# Nanobody variants against a bacterial ketosteroid isomerase-like protein

Target, a bacterial ketosteroid isomerase-like protein: MPERSRVDAFVATVVSGDHVKAITDFYHENASMQEPGKEPRRGRDLLENHEQNTLDRLERMYTHPARAVLIDGDNVVIQWVFDATAKDGVTRRLEELALQRWQGDRIIEERFFYDTASAWTVVQP

Starting nanobody, numbered sequentially rather than by an antibody scheme: QLQLVESGGGLVQAGGSMRLSCAASRNVPNYIMGWHRQAPGKQRELVAKISYDRTDYADSVKGRFTISRDNTKNTVYLQMNSLKVEDTAVYYCAAEEVIYDDSYWGQGTQVTVSS

This is the structural model for those sequences.
């Protein structure tokens, strides 16, 4: 099970905007991420590349301080709020829960939960 | 998996009007929705797209075609006025995610403009 300090370090890395570094430093080589209604992405190299490609499509990504960080054994739940500004200048917000299963001090499985009908809602035209 | 289903195609005389519809299987607020067309022997080309409230049109259809969306019905429309024989094509609905790099296509609907 992860120590609270290790989880806090992960959260700080994401909040600082170092999203790809968070994958490099805190995920297992065979880790997976799964968006609602989609097949999971598997393998840390694939996760890093996918995250970098997402950031490259944006003018800006802002990660709000985590709304909640819950730890129970190997399971961690984080409530995130992201503001993404695409190259069209429009800022959109996602609020989501990330359910993570940790194996030791690294994440092996992560599932995201959010309302797909309100995902990435415009907050600044 | 996002699914797109086009309807509204068919036969129309030159100078006429027609509206195409594209029904999405779920709400798609964070997608660029678009219409593309492919005439026989030609490459597929963008006709119109809409992202949030921003629209863009191919030069060949500006002033004649209007793209719009109804989020309550998860539906995107292409209103085609002053149709020309050159507009004859299979019209495809497409959805491209704004944030992520995924896109989805419908099966297409035939539009035939007769002189």
């Amino acid at each position: 099970m992860p120590e609270r300090s290790r989880v806090d370090a992960f959260v700080a890395t994401v909040v600082s905007g170092d999203h790809v570094k968070a994958i490099t430093d805190f995920y297992h080589e065979n880790a997976s991420m799964q968006e609602p209604g989609k097949e999971p992405r598997r393998g840390r190299d694939l996760l890093e590349n996918h995250e970098q490609n997402t950031l490259d499509r944006l003018e800006r990504m802002y990660t709000h301080p985590a709304r909640a960080v819950l730890i129970d054994g190997d399971n961690v739940v984080i409530q995130w709020v992201f503001d993404a500004t695409a190259k069209d200048g429009v800022t959109r917000r996602l609020e989501e829960l990330a359910l993570q299963r940790w194996q030791g001090d690294r994440i092996i499985e992560e599932r995201f939960f959010y309302d797909t009908a309100s995902a990435w809602t415009v907050v600044q035209p | 998996q996002l699914q797109l289903v086009e309807s509204g195609g068919g036969l129309v005389q030159a100078g006429g009007s027609m509206r195409l519809s594209c029904a999405a299987s779920r709400n798609v607020p964070n997608y660029i929705m678009g219409w593309h067309r492919q005439a026989p022997g030609k490459q597929r080309e963008l006709v119109a797209k809409i992202s949030y409230d921003r629209t863009d049109y191919a030069d060949s259809v500006k002033g004649r075609f209007t793209i719009s969306r109804d989020n309550t019905k998860n539906t995107v429309y292409l209103q085609m006025n002053s149709l020309k024989v050159e507009d004859t094509a299979v019209y495809y609905c497409a959805a491209e995610e704004v944030i992520y790099d995924d896109s989805y296509w419908g099966q297409g609907t035939q539009v035939t403009v007769s002189s």

All structures and binding outcomes here are computed, not measured.

## CDR1 and the neighboring loops

P29D replaces a CDR1 proline that only grazes target Ala117 and Ala119. Applied to the starting binder, it is predicted to benefit binding, and this variant becomes the current lead. Asp29 hydrogen-bonds through its backbone to target Arg92, perhaps because removing the proline ring lets the loop adjust.

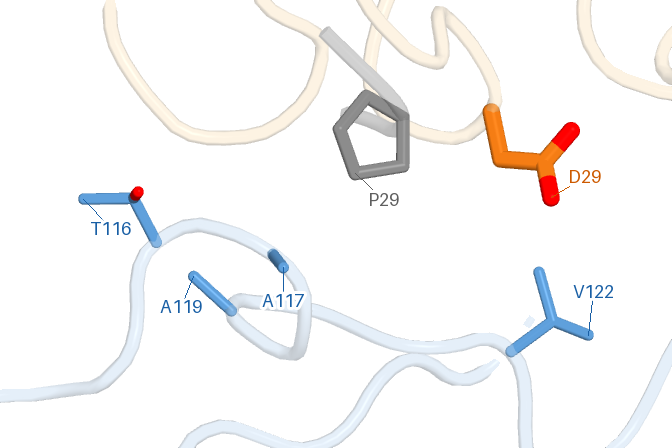
P29D, with the old side chain gray, the new one orange, and target Thr116, Ala117, Ala119 and Val122 blue. Here and below, any dashes link polar atoms that lie close in one sampled model; the text counts only contacts that most of the models share.

R26F, Y52N and D101S change all three loops: Arg26 brushes target Thr116, Tyr52 rests on target Val90, Val122 and Pro125, and Asp101 lies against target Arg57. In this variant, predicted binding is greatly diminished. The new residues make faint contact at most, and hydrogen bonds to target Asp88 disappear. New contacts elsewhere apparently cannot compensate.

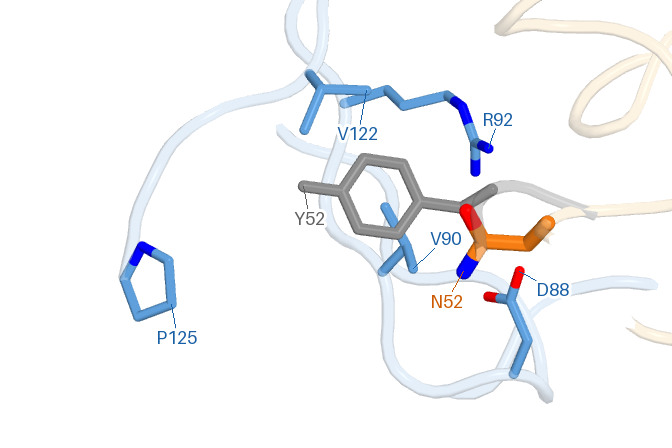
Y52N beside target Asp88, Val90, Val122 and Pro125.

## The CDR3 tip and its surroundings

S51Y, I99Y and Y100I replace a serine hydrogen-bonded to target Asp88 and two residues that contact target Trp120 and Arg57. Relative to the current lead, they seem to strongly disfavor complex formation. No reliable bound arrangement emerges, so contacts cannot apportion the loss.

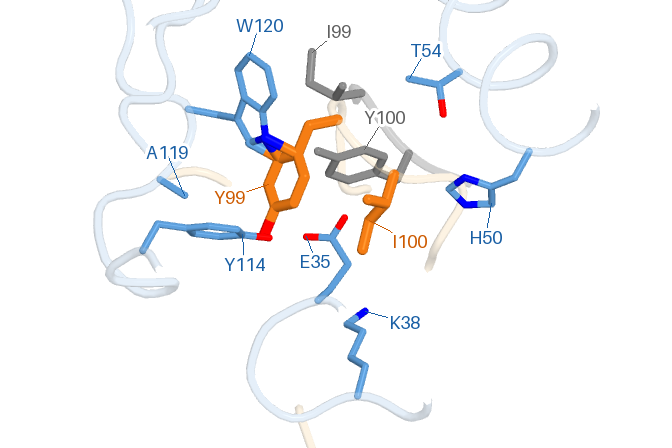
I99Y and Y100I near target His50, Thr54 and Trp120.

I99E alone changes the isoleucine whose side chain meets target Trp120 and whose backbone bonds to target Arg57. It is predicted to be highly detrimental to binding. The nanobody cannot be placed confidently, plausibly because a carboxylate is costly to bury against a nonpolar surface.

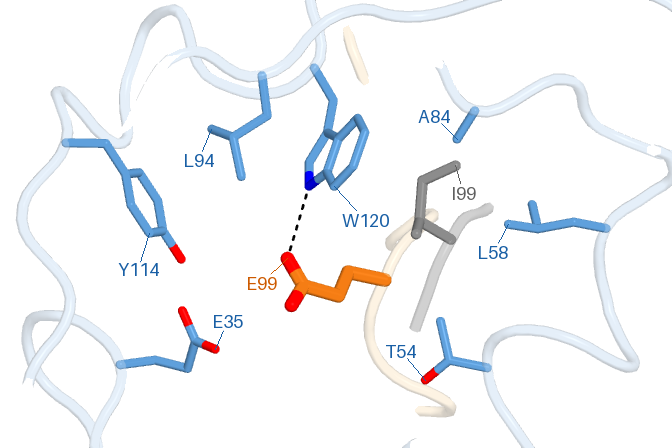
I99E among target Leu58, Ala84, Leu94 and Trp120.

Y100A removes the ring lying against target Trp120. Predicted binding is preserved, and the current lead stays. Ala100 keeps the backbone hydrogen bond to target Arg57, while binder Ile99 gains contact with target Ala84, suggesting that the ring is dispensable.

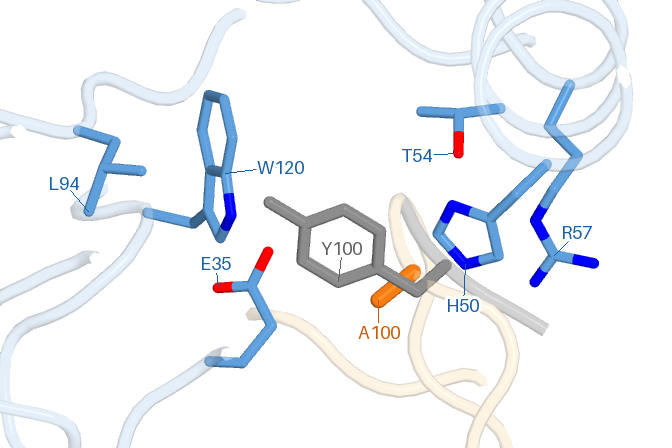
Y100A with target Thr54, Arg57 and Trp120.

Y100F takes only the hydroxyl from that same tyrosine. Relative to the current lead, it seems to disfavor complex formation. Phe100 settles against target Thr54 instead of Trp120, and binder Val98 loses its backbone bond to target Arg57. Since alanine is tolerated, a repositioned ring may cost more than an absent one.

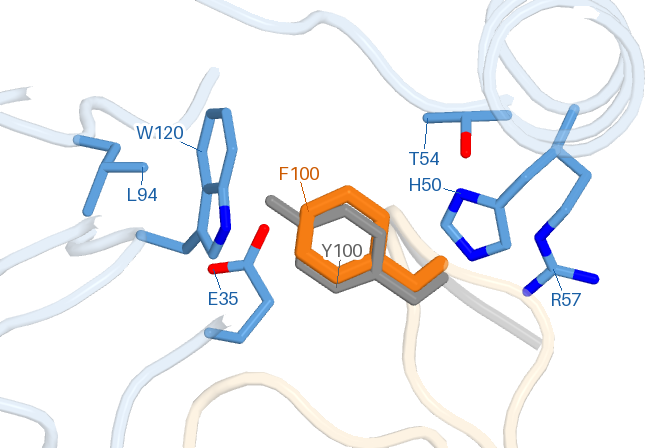
Y100F with target Thr54, Arg57 and Trp120.

## Around target Arg92 and Trp120

D29W, N30Y and Y52P alter the aspartate bonded to target Arg92, an asparagine skimming target Arg92, Ala119 and Trp120, and the tyrosine covering target Val122 and Pro125. Together they are predicted to be very detrimental to binding. No dependable complex is modelled; bulk in CDR1 or proline's constraint on CDR2 could be responsible.

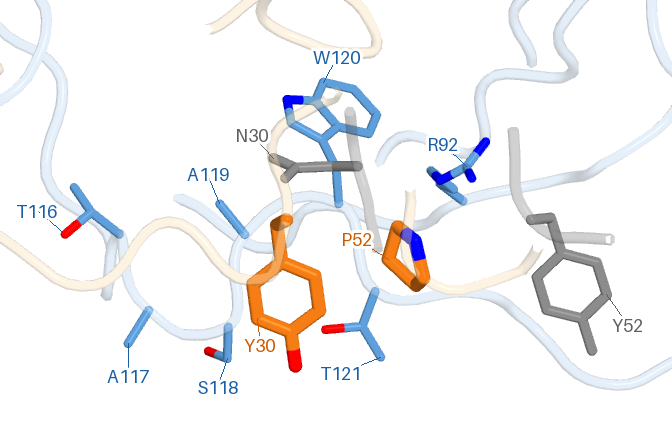
N30Y and Y52P, with target Arg92, Ala119 and Trp120.

R54Y, V98Y and I99D replace residues that touch target Asp88, Arg92 and Trp120, respectively. Compared with the current lead, the set seems to sharply disfavor complex formation. Its binding geometry is uncertain, though Asp99 brings the same charge that fares poorly in I99E.

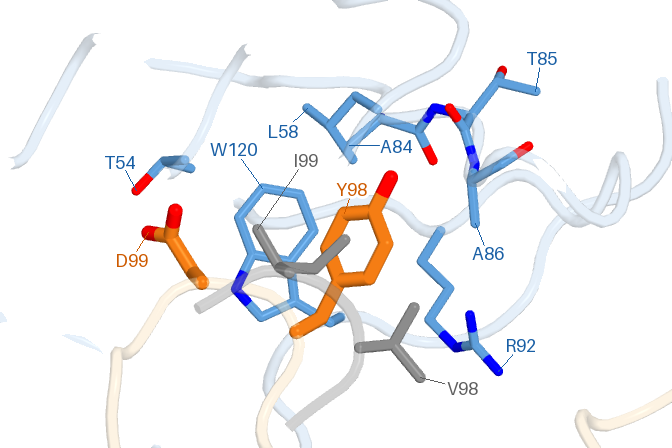
V98Y and I99D near target Leu58, Ala86, Arg92 and Trp120.

R26Y, D29K and N30P rework CDR1, where Arg26 and Asn30 touch the target lightly and Asp29 bonds to target Arg92. Modelled binding is much diminished, with no trustworthy placement of the nanobody. Lysine may be repelled by target Arg92, or proline may distort the loop.

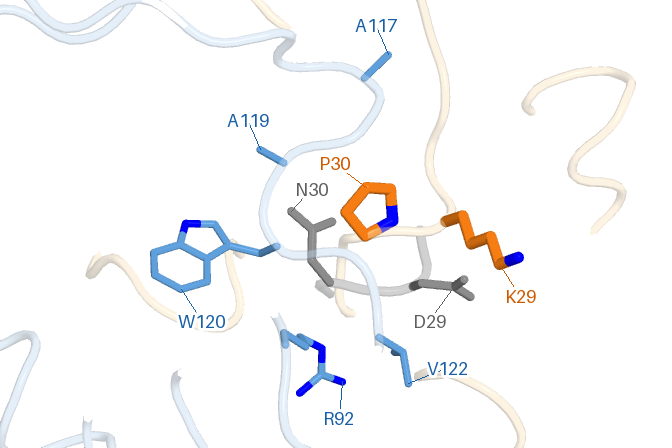
N30P and D29K near target Arg92, Ala119 and Val122.

I99L shifts a methyl branch in the side chain touching target Trp120. Applied to this binder, it is predicted to be severely detrimental to binding. No convincing complex remains to inspect, but the result suggests that isoleucine's shape matters beyond its hydrophobicity.

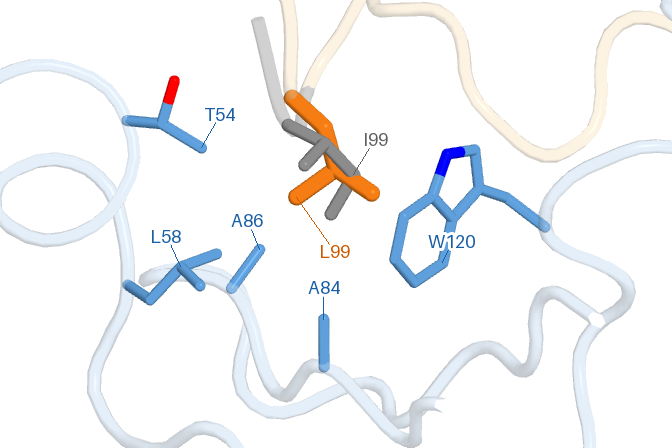
I99L among target Leu58, Ala84 and Trp120.

## The target helix and adjoining surfaces

I32Y, Y100G and D101W change an isoleucine with no lasting target contact, the tyrosine on target Trp120 and the aspartate against target Arg57. Relative to the current lead, they seem to favor complex formation, and all three are carried forward.

Trp101 lies along target Asn53 and Arg57 and hydrogen-bonds to target Thr54. Gly100 keeps the backbone bond to target Arg57, and Tyr32 grazes target Asp88. CDR1 gains contacts with target Arg92, Thr121 and Val122, although binder Glu97 loses its salt bridge to target Lys38, and binder Val98 and Ile99 lose their backbone bonds to Arg57. Glycine may let the indole settle against the helix, but no single substitution can be credited.

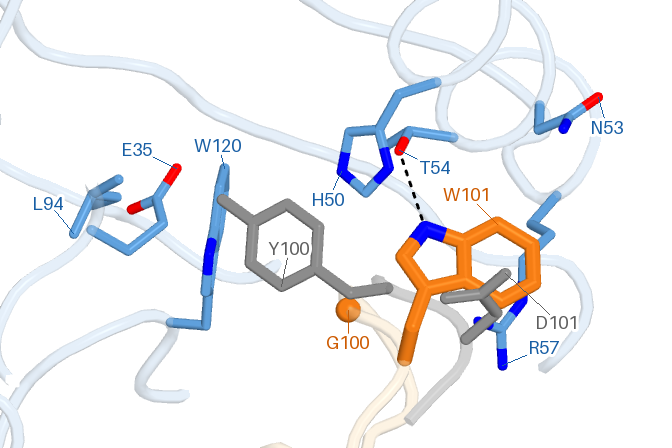
Y100G and D101W with target Asn53, Thr54, Arg57 and Trp120.

W101D returns that helix-facing tryptophan to aspartate. Predicted binding is preserved, and the current lead keeps Trp101. Asp101 hydrogen-bonds to target His50 and forms a salt bridge with target Arg57, so polar contacts apparently stand in for packing.

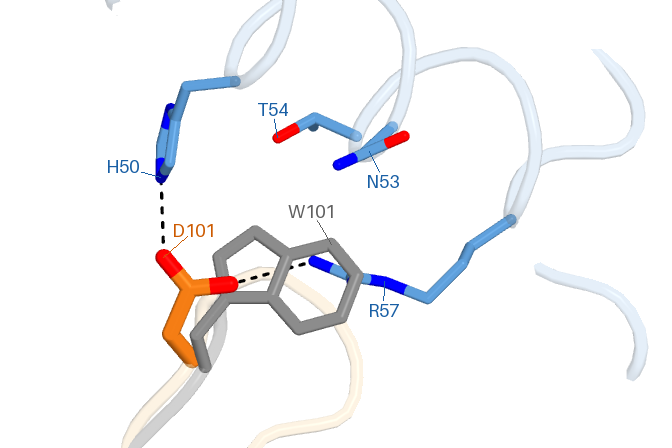
W101D beside target His50, Asn53, Thr54 and Arg57.

D29E and Y52V now accompany W101D; Asp29 touches target Arg92, Thr121 and Val122, while Tyr52 covers target Val122 and Pro125. The combination is predicted to be detrimental to binding. Glu29 lacks the hydrogen bond to the backbone of target Val122, and Val52 meets target Val90 instead. As W101D alone is neutral, the cost probably comes from one or both of its companions.

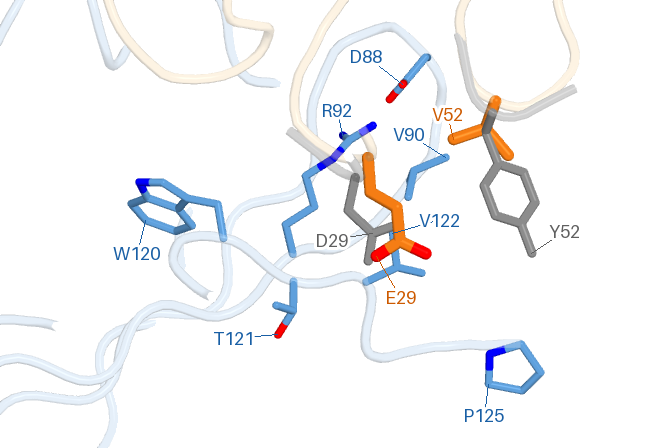
D29E and Y52V with target Val90, Arg92, Val122 and Pro125.

## Along the CDR3 loop

V98Y enlarges the valine resting on target Arg92. Against the current lead, it seems to strongly disfavor complex formation. Tyr98 also reaches target Ala86 and Asp88, but binder Ser51 loses its bond to Asp88 and binder Ile99 leaves target Leu58. The ring probably displaces its neighbors.

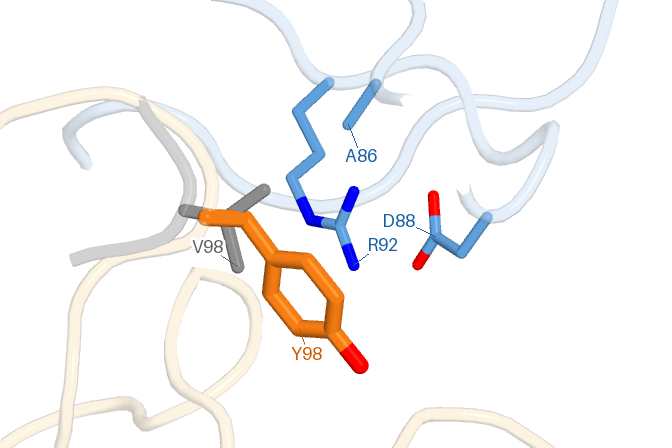
V98Y beside target Ala86, Asp88 and Arg92.

D102S removes a carboxylate paired with target Lys38. Predicted binding is about the same, and the substitution is not kept. Ser102 hardly reaches the lysine, suggesting that this salt bridge contributes little.

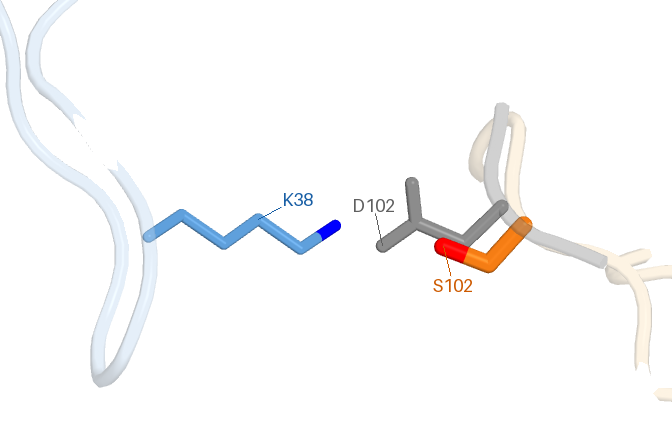
D102S beside target Lys38.

N27W, N30I and I99W replace an asparagine brushing target Ala117 and Thr121, another against target Arg92 and Trp120, and the isoleucine nestled among target Leu58, Arg92 and Trp120. Applied to this binder, they are predicted to be highly detrimental to binding. The complex cannot be modelled with confidence. Trp99 is a likely contributor, given the other variants at that position.

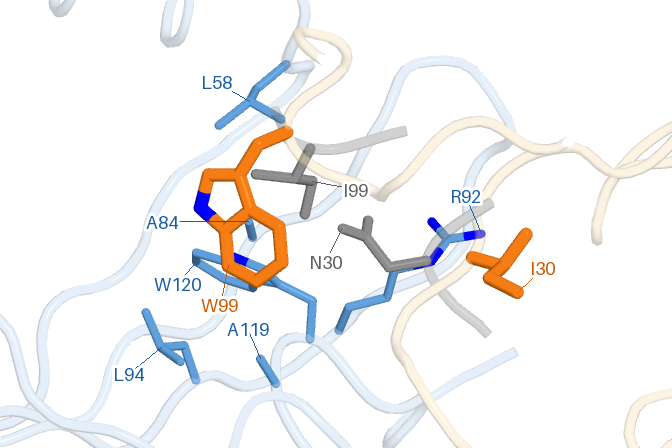
I99W and N30I, with the variant laid onto the current lead's pose, near target Leu58, Arg92 and Trp120.

G100R adds a long, charged side chain where glycine's backbone bonds to target Arg57. Predicted binding is diminished. Arg100 trades that bond for a salt bridge with target Glu35, and CDR1 loses contacts with target Arg92, Thr121 and Val122. Accommodating arginine may shift the nanobody.

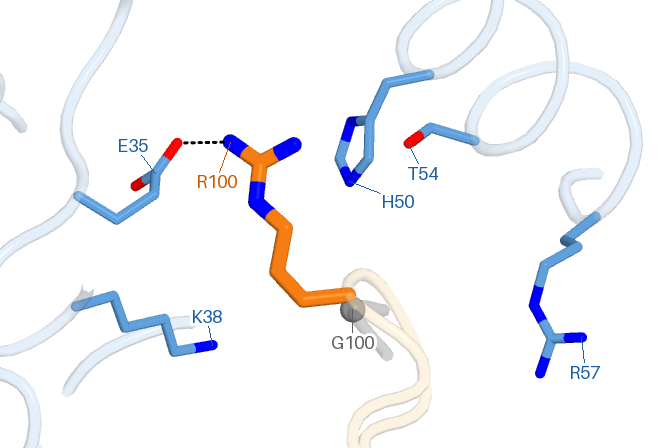
G100R with target Glu35, Lys38 and Arg57.

E96Q, E97W and W101S alter three neighbors of target Arg57, which Glu96 grazes, Glu97 bonds to through its backbone, and Trp101 lies against. Relative to the current lead, they seem to disfavor complex formation. Trp97 meets target Trp120, while Gln96 and Ser101 only skim Arg57. Binder Asn30 gains hydrogen bonds, but binder Arg26 and Asp29 lose contacts. Reduced contact with the helix is a plausible cause.

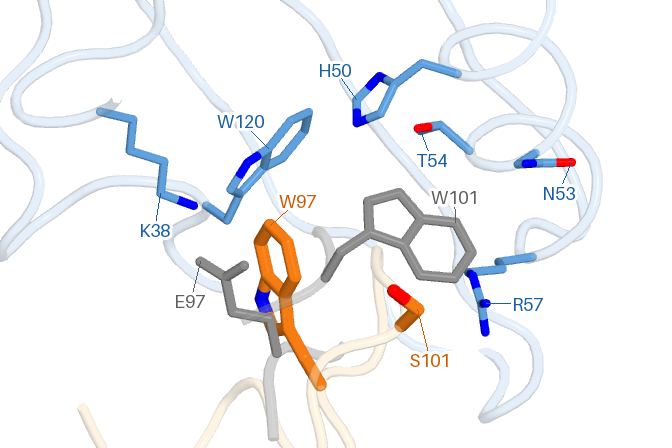
W101S and E97W with target Asn53, Thr54, Arg57 and Trp120.

## The whole interface

The best design overall carries P29D, I32Y, Y100G and D101W. It is predicted to bind far better than the starting nanobody, and its interface is modelled with moderate confidence.

Its sequence: QLQLVESGGGLVQAGGSMRLSCAASRNVDNYYMGWHRQAPGKQRELVAKISYDRTDYADSVKGRFTISRDNTKNTVYLQMNSLKVEDTAVYYCAAEEVIGWDSYWGQGTQVTVSS

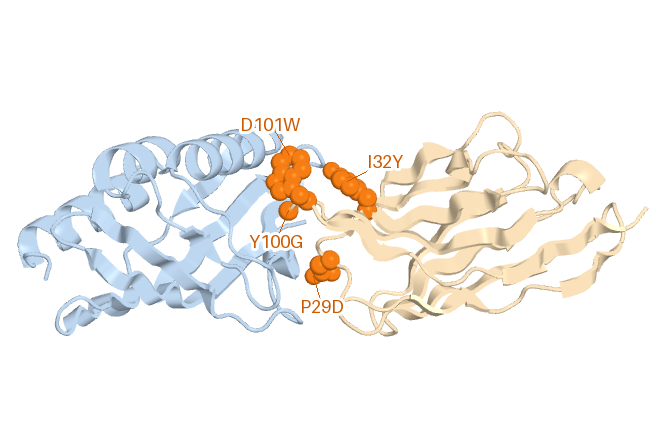
The final complex, with the target pale blue, the binder pale orange, and side chains that differ from the start as orange spheres.

The predictions favor a CDR3 with compact Val98 against target Arg92 and Ile99 among target Leu58, Arg92 and Trp120. Binder position 100 can be small, bonding to target Arg57 through its backbone. Position 101 can engage the helix through either tryptophan packing or aspartate's polar contacts, while the charge at 102 appears optional.

Elsewhere they favor binder Asp29 beside target Arg92 and Val122. Binder Tyr52 on target Val122 and Pro125, and binder Ser51 bonded to target Asp88, also look worth keeping, though neither is varied alone.

The predictions argue against replacing binder Ile99, even with leucine, and against tyrosine at 98 or phenylalanine or arginine at 100. On this target, a new contact is expected to help little if it unseats those around it.